# Side-chain replacements in a minibinder against a Kunitz domain protein

The target was a BPTI/Kunitz inhibitor domain-containing protein from *Amblyomma maculatum*.

Target sequence: MKFLSAVLLWCLNGIAHRGGDQFVNAEPPKSKLSGLAENVCEMEKNLNGIHCGRPFFERRAYYDKTNNTCVLFVPLRCGDTKGNNFASRQDCFKTCIPNSPCLKERPGIKNGTKGYTYAPKFGVCASVYYGEKAKYWPLYNRFRTEKECRQKCAPEVPLQ

Starting binder sequence: MSEEEFEKLLIEVAKELVKILKEMGIYLEPEQLKKLIKMFRKNPSALYEQYKQIKKYKRKRRRR

The predicted pose of the binder on its target:
Amino acid sequence: MKFLSAVLLWCLNGIAHRGGDQFVNAEPPKSKLSGLAENVCEMEKNLNGIHCGRPFFERRAYYDKTNNTCVLFVPLRCGDTKGNNFASRQDCFKTCIPNSPCLKERPGIKNGTKGYTYAPKFGVCASVYYGEKAKYWPLYNRFRTEKECRQKCAPEVPLQ
Amino acid sequence: MSEEEFEKLLIEVAKELVKILKEMGIYLEPEQLKKLIKMFRKNPSALYEQYKQIKKYKRKRRRR
């Protein structure tokens, strides 16, 4: 699983455009190959927002390496949002923890034992009934308590 | 934004969220809904984000 995004070459080439190989007819921009050495997921959190005016409704996320999760916050200042700063919790998971079980909610059954799942499209933890053979966190987006669901998939900075 | 406008939005979001999640087999318990509403009152940006996600979801589902 090494390097190089050969996927663009394969699928999109109105045939194999290039030896190294993007789908366009002209030579590709090289930015993809230069490797972005910056790993935003290891940087200190950036708590800036885009909007400087008040009042404004804006929420962003940062990756919390200690707890391996994405934390939602309300920016208190505006500025550069580069680095460890994401437009949504889902973007943060996809970038920093793309294999997180939080990215896929787990529907349940009509009868069973009460549990919880995180619904990534809506950013909420909600109850679901699961059968006795259901598998739980850390392999699956299923939790025995709402608190654990929020701690693992939906943490947020308290409002000031 | 006026307090009246915020309350109307909060009610709309809460009702739609319960409905959409139920269609997915996911249920908001009354206690969870109360906590969510308290959170929206303390964090209006969360309410606005939720509203946008609901509209996006409904727009996508309108086509069949």
């Amino acid at each position: 699983m090494k390097f190089l995004s050969a996927v663009l070459l394969w699928c999109l080439n109105g045939i194999a455009h290039r030896g190294g190989d993007q789908f366009v007819n002209a030579e590709p921009p090289k930015s993809k190959l230069s490797g972005l050495a910056e790993n935003v997921c290891e940087m200190e959190k950036n708590l800036n927002g885009i909007h400087c005016g008040r009042p404004f409704f804006e929420r962003r996320a940062y990756y919390d390496k200690t707890n391996n999760t994405c934390v939602l916050f309300v920016p208190l200042r505006c500025g550069d949002t580069k680095g460890n700063n994401f437009a949504s919790r889902q973007d943060c998971f996809k970038t920093c923890i793309p294999n997180s079980p939080c990215l896929k909610e787990r529907p349940g059954i009509k009868n069973g034992t009460k549990g919880y799942t995180y619904a990534p499209k809506f950013g909420v933890c909600a109850s679901v009934y699961y059968g006795e053979k259901a598998k739980y966190w850390p392999l699956y987006n299923r939790f025995r308590t709402e608190k654990e669901c929020r701690q693992k998939c939906a943490p947020e900075v308290p409002l000031q | 934004m006026s307090e009246e406008e915020f309350e109307k939005l909060l009610i709309e979001v809460a009702k739609e969220l319960v409905k959409i999640l139920k269609e997915m087999g996911i249920y908001l318990e009354p206690e969870q809904l109360k906590k969510l509403i308290k959170m929206f009152r303390k964090n209006p940006s969360a309410l606005y984000e939720q509203y946008k996600q609901i509209k996006k979801y409904k727009r996508k589902r309108r086509r069949r």

All structures and binding outcomes described here were computed, and none was measured in an assay.

## Step 1: E29M and E49W

Following E29M and E49W, the predicted complex was far less stable, and the starting design remained the current lead. Binder Glu29 had formed a salt bridge with target Lys114 and a hydrogen bond to target Ser127, neither of which methionine could reproduce. The variant could not be placed reliably, however, and the bulky tryptophan may also have contributed.

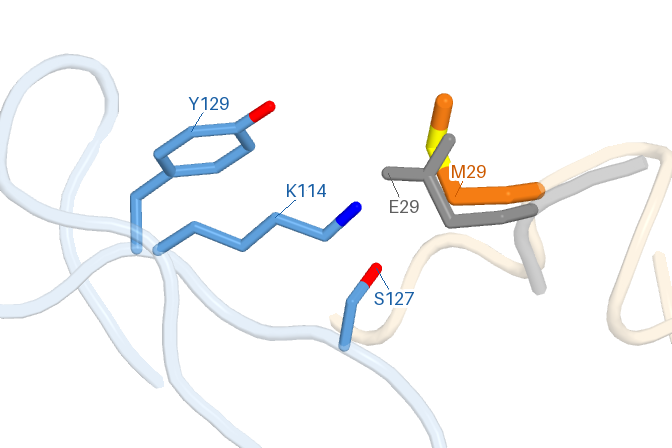
E29M overlaid on the earlier pose near target Lys114, Ser127 and Tyr129, with the old side chain gray, the new one orange and target residues blue. Dashes in these pictures mark polar contacts in a single prediction; the text goes by what most predictions agree on, which may be fewer bonds.

## Step 2: I20V and K60E

The I20V/K60E variant's modelled grip was tighter than before, and it became the current lead. Binder Val20 rested against target Phe122, as isoleucine had. In the binder's third helix, Lys60 had lain near target Lys121, whereas Glu60 made no lasting contact. Relief of charge repulsion was a plausible, though unisolated, cause.

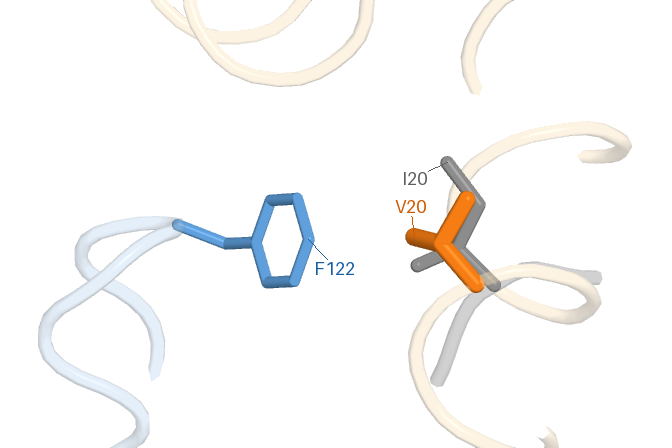
I20V beside target Phe122.

## Step 3: Q50R

Q50R was predicted to impair binding and was dropped. Arginine kept the glutamine's hydrogen bond to the backbone of target Phe122 but brought a positive charge near target Arg59. That repulsion may have outweighed a new salt bridge from binder Glu49 to the same residue.

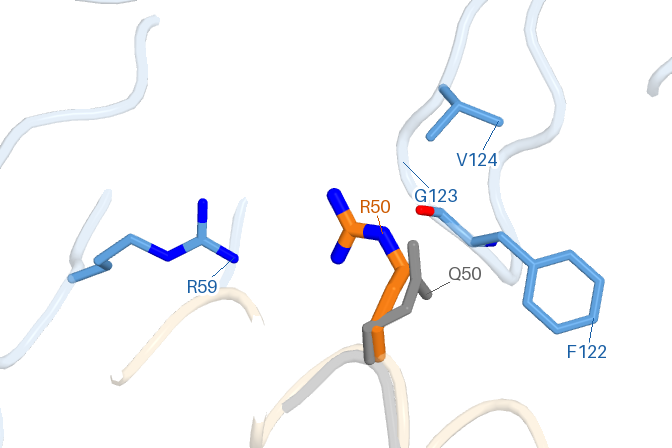
Q50R near target Arg59, Phe122 and Val124, with the old binder overlaid on the new pose.

## Step 4: A46Y and Q50W

With A46Y and Q50W, the computed complex was much less stable, and neither was kept. Binder Ala46 had touched target Arg59, and binder Gln50 had bonded to the target's Phe122 backbone. Two large rings a helical turn apart may have crowded this surface, but no dependable pose emerged to confirm it.

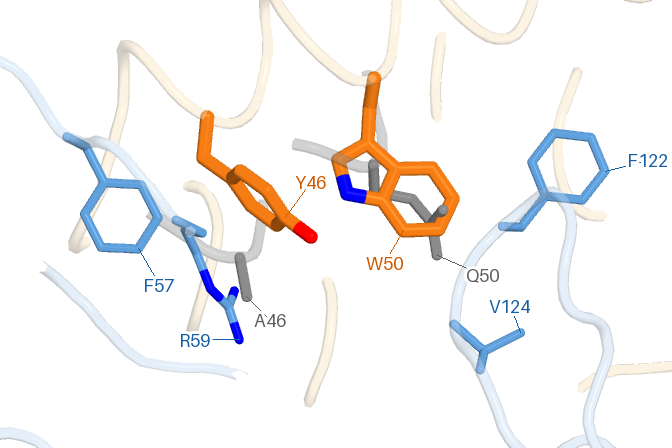
Q50W and A46Y with target Phe57, Arg59, Phe122 and Val124.

## Step 5: Y27F

The Y27F variant's predicted hold was far tighter, making it the current lead. In the binder loop, Tyr27 had only grazed target Ser127. Phe27 formed a backbone-to-backbone hydrogen bond with that serine and lay along the target strand from Ser127 to Tyr129. Removing the hydroxyl, a group costly to bury, may have let the loop settle closer.

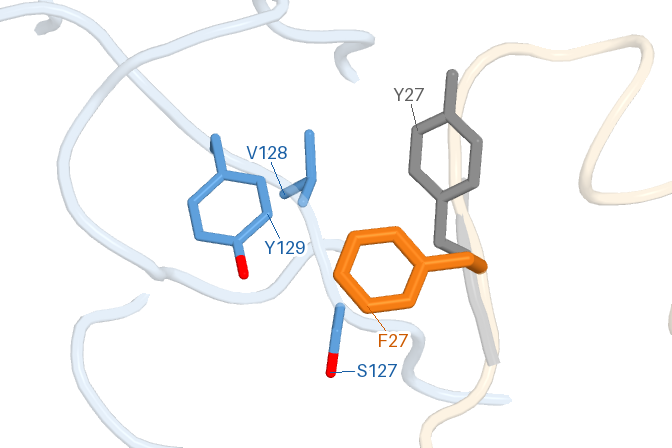
Y27F against target Ser127, Val128 and Tyr129, with the old binder overlaid on the new pose.

## Step 6: E5L and A46V

E5L and A46V made little difference to computed binding and were not retained. Binder position 5 had no persistent target contact with either side chain. Position 46 exchanged contact with target Arg59 for target Phe57, apparently an even trade.

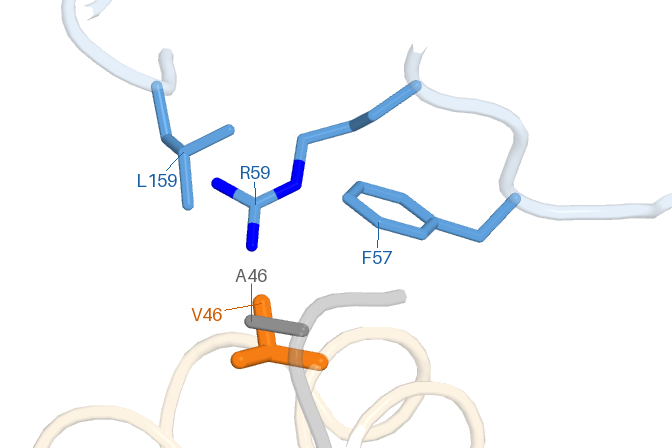
A46V near target Phe57, Arg59 and Leu159.

## Step 7: Q32R and Q53N

After Q32R and Q53N, the modelled complex was less stable, so the current lead stood. Binder Gln32 had hydrogen-bonded to target Ser127 and Glu146. Arginine lost both bonds and approached the like charge of target Arg150. Binder Asn53 preserved contact with target Phe122, leaving Q32R the likelier cause.

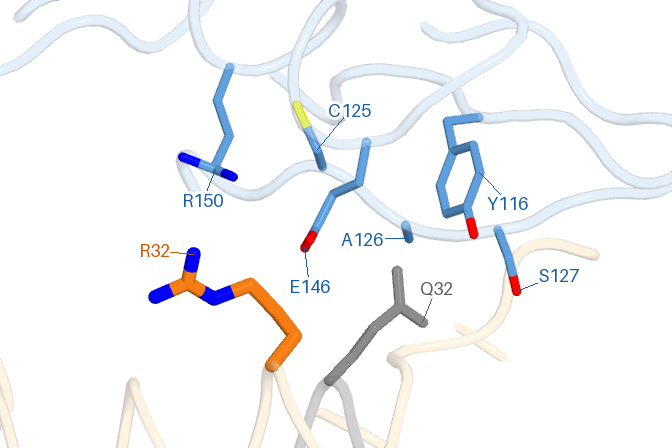
Q32R near target Ser127, Glu146 and Arg150.

## Step 8: V20W and G25E

The V20W/G25E variant's predicted grip was far looser, and it was discarded. Binder Trp20 reached target Lys121 as well as Phe122, and binder Glu25 gained a salt bridge to target Lys110. Yet the pose shifted, separating binder Met24 from target Phe122 and binder Glu29 from target Lys114. The new contacts seemingly came at the expense of better ones.

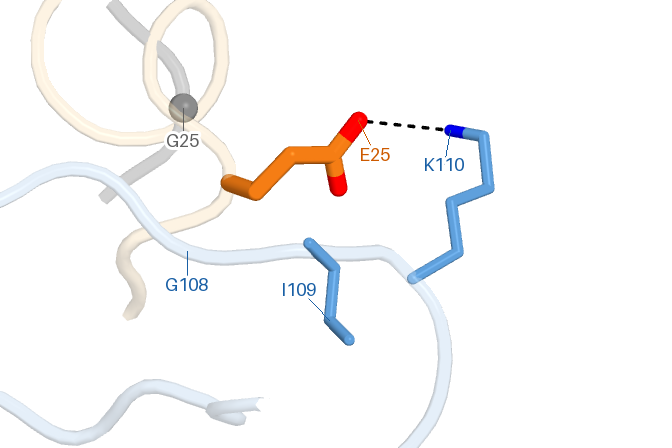
G25E beside target Gly108, Ile109 and Lys110, with the old binder overlaid on the new pose.

## Step 9: S45A

Following S45A, the computed complex was about equally stable, and serine stayed. Both side chains lay against target Phe57 and Arg59, suggesting that the hydroxyl contributed little.

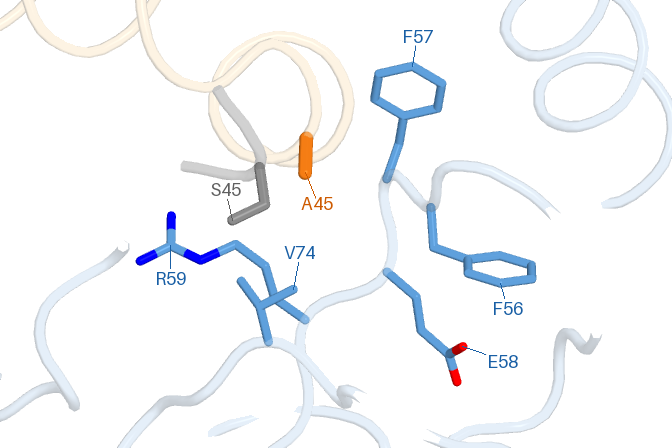
S45A near target Phe57 and Arg59.

## Step 10: E29Y and Q53R

The E29Y/Q53R variant was predicted to hold the target far more loosely and was rejected. It had no trustworthy pose, so any explanation was tentative. Tyrosine removed the binder's negative charge opposite target Lys114, as in step 1, while arginine added a positive charge where binder Gln53 had touched target Phe122.

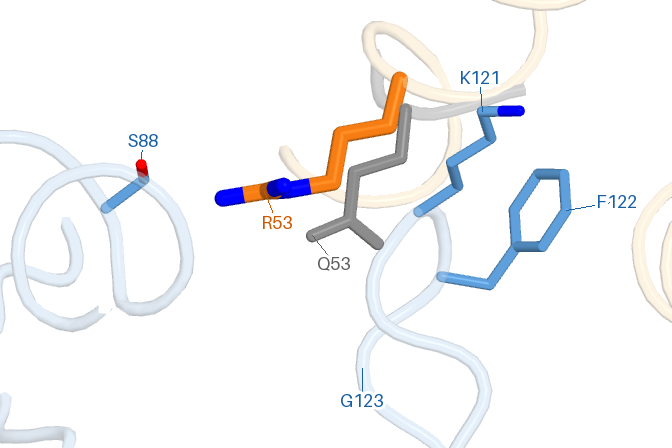
Q53R overlaid on the earlier pose near target Lys121 and Phe122.

## Step 11: I26L and Q53N

I26L and Q53N improved predicted binding, and both entered the current lead. Binder Leu26 covered target Thr117, Ala126 and Val128 as isoleucine had, and binder Asn53 stayed against target Phe122. Elsewhere, binder Glu29 gained a hydrogen bond to target Tyr116, and binder Gln50 settled against target Phe122. A subtly better fit seemed likely, though neither replacement could be credited alone.

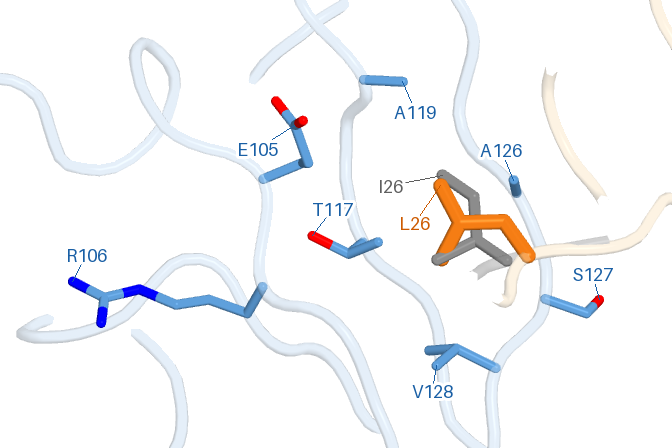
I26L among target Thr117, Ala126 and Val128.

## Step 12: E29L and I54M

With E29L and I54M, the modelled complex was less stable, and the pair was dropped. Binder Leu29 still touched target Lys114 but lost the salt bridge, along with hydrogen bonds to target Tyr116 and Ser127. Binder position 54 kept its contact with target Phe122, so the missing carboxylate offered the simpler explanation.

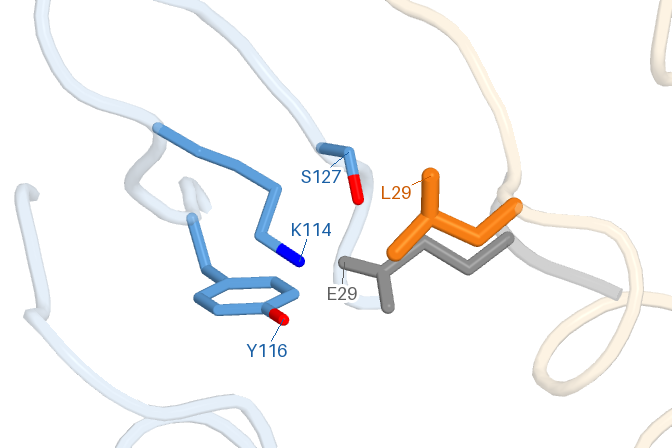
E29L with target Lys114, Tyr116 and Ser127.

## Step 13: P44L and I54M

The P44L/I54M variant's computed grip was much looser, and it was set aside. Binder Leu44 met target Cys11, whereas proline had no steady partner. The binder shifted toward target Leu4, Val7 and Leu8, and its positions 21 and 54 left target Phe122. Proline may have been helping to define the start of the third helix.

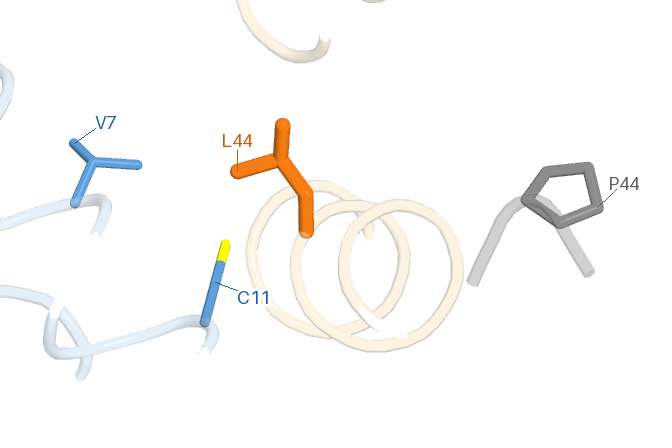
P44L near target Val7 and Cys11, with the old binder overlaid on the new pose.

## Step 14: M24L and L28E

M24L and L28E were predicted to impair binding severely and were not kept. Binder Leu24 scarcely reached target Glu105 and Phe122, where methionine had rested. Binder position 28 left target Ala126 to hydrogen-bond with target Tyr129, and in the shifted pose binder Leu26 and Phe27 also lost contacts. A charge was probably ill suited to the nonpolar patch at target Ala126.

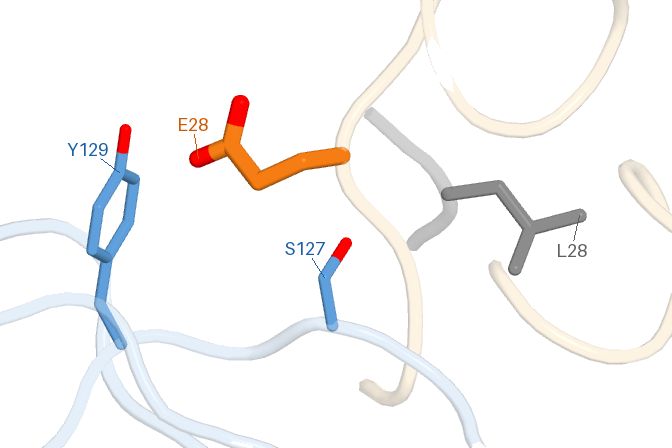
L28E near target Ser127 and Tyr129, with the old binder overlaid on the new pose.

## Step 15: G25D and E49A

After G25D and E49A, the predicted complex was about as stable as before, leaving the current lead unchanged. Binder Asp25 formed a salt bridge with target Lys110 that glycine could not, while binder Ala49 gave up one with target Arg59. The effects may have cancelled, or both may have been small.

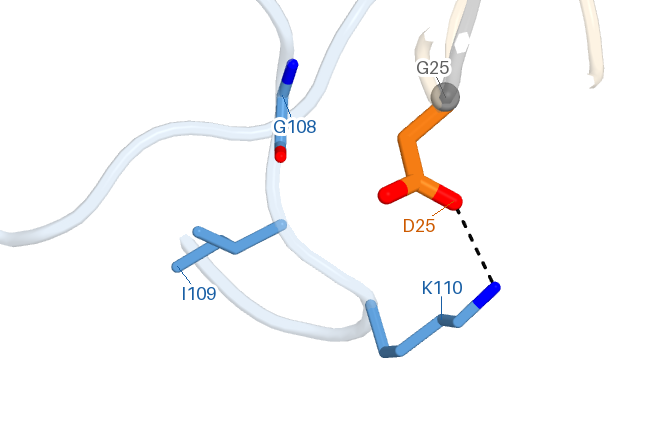
G25D beside target Gly108, Ile109 and Lys110.

## Step 16: L36I

The L36I variant's modelled grip was essentially no tighter or looser, and leucine remained. Both isomers, in the binder's second helix, merely brushed target Val124, so their branching probably mattered little.

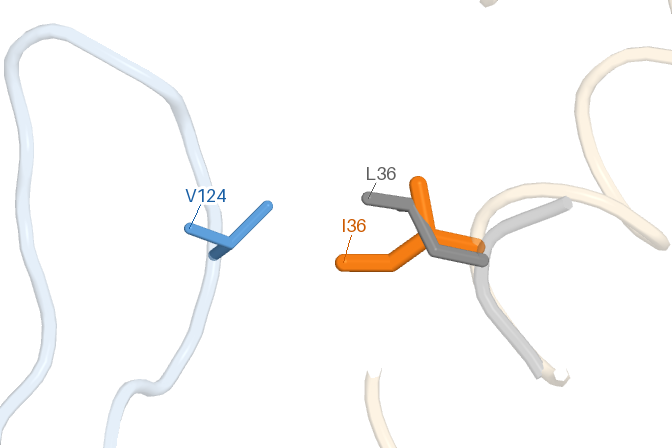
L36I near target Val124.

## Step 17: M1G and R59K

M1G and R59K made no appreciable difference to predicted binding and were not adopted. Binder Met1 had only skimmed target Leu4, and glycine lost that marginal contact. Neither arginine nor lysine at binder position 59 engaged the target consistently.

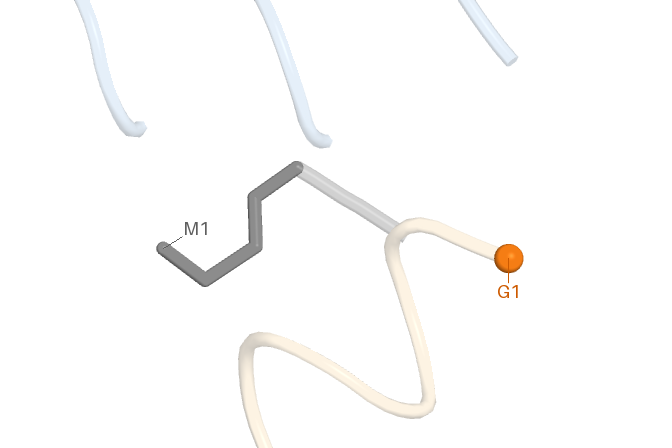
M1G, with the old binder overlaid on the new pose and no target residue close enough to draw.

## Step 18: E49D

Following E49D, the computed stability of the complex was about the same, and glutamate stayed. The shorter aspartate no longer packed against target Arg59 but kept the salt bridge, suggesting that either length could serve.

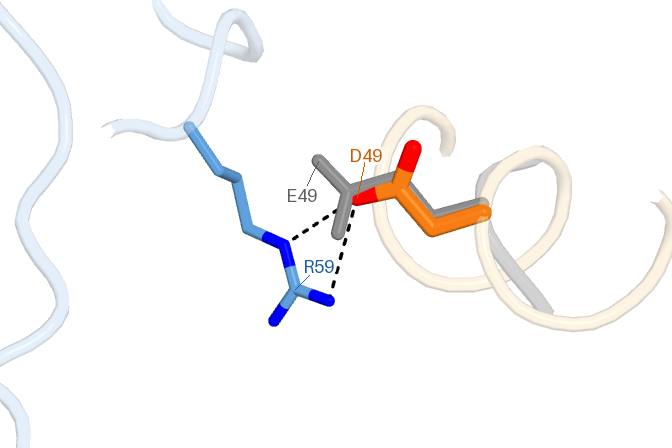
E49D beside target Arg59.

## Step 19: Q50V and R59Q

The Q50V/R59Q variant's predicted hold was looser, and it was rejected. Binder Val50 could not supply glutamine's hydrogen bond to the backbone of target Phe122 and hardly reached that residue. Binder position 59 remained without a steady partner, pointing to Q50V as the probable cause.

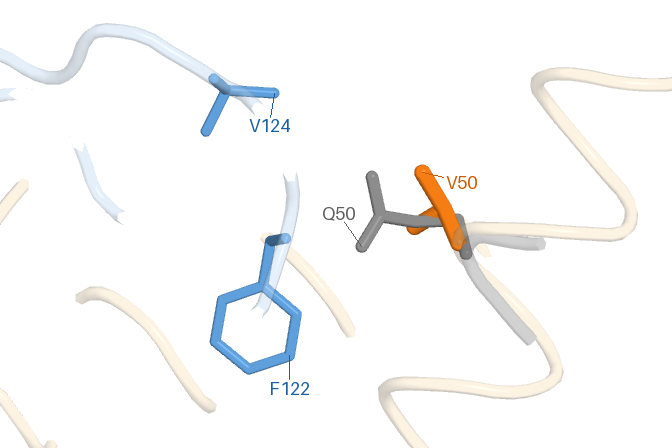
Q50V near target Phe122 and Val124.

## What the target wants from a binder

The best design came from step 11. It carried I20V, I26L, Y27F, Q53N and K60E and was predicted to bind far better than the starting design.

Final binder sequence: MSEEEFEKLLIEVAKELVKVLKEMGLFLEPEQLKKLIKMFRKNPSALYEQYKNIKKYKRERRRR

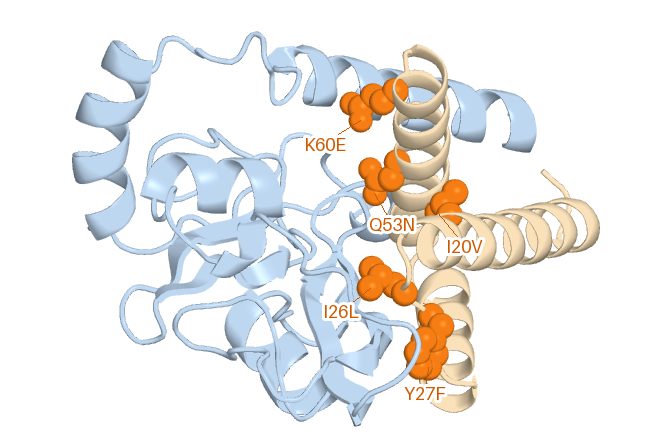
The final complex, with the target pale blue, the binder pale orange and side chains that differ from the start as orange spheres.

The predictions favor a binder loop fitted along the target strand from Ala126 to Tyr129, with leucines at binder positions 26 and 28 and, most clearly, phenylalanine rather than tyrosine at 27. Beside these, they favor binder Glu29 facing target Lys114, Tyr116 and Ser127, and a neutral hydrogen-bonding glutamine at 32.

The other modelled anchor is target Phe122, surrounded by the binder's mostly nonpolar Leu17, Val20, Leu21, Met24, Asn53, Ile54 and Tyr57, while binder Gln50 bonds to its backbone. Binder positions 36, 45 and 49 tolerate conservative replacements.

The predictions disfavor positive charges near target Arg59, Lys121 and Arg150, and loss of the binder's Glu29 carboxylate. Large aromatics at binder positions 20, 46, 49 and 50, a charge at 28 and removal of Pro44 also appear best avoided, although each was tried only alongside another replacement.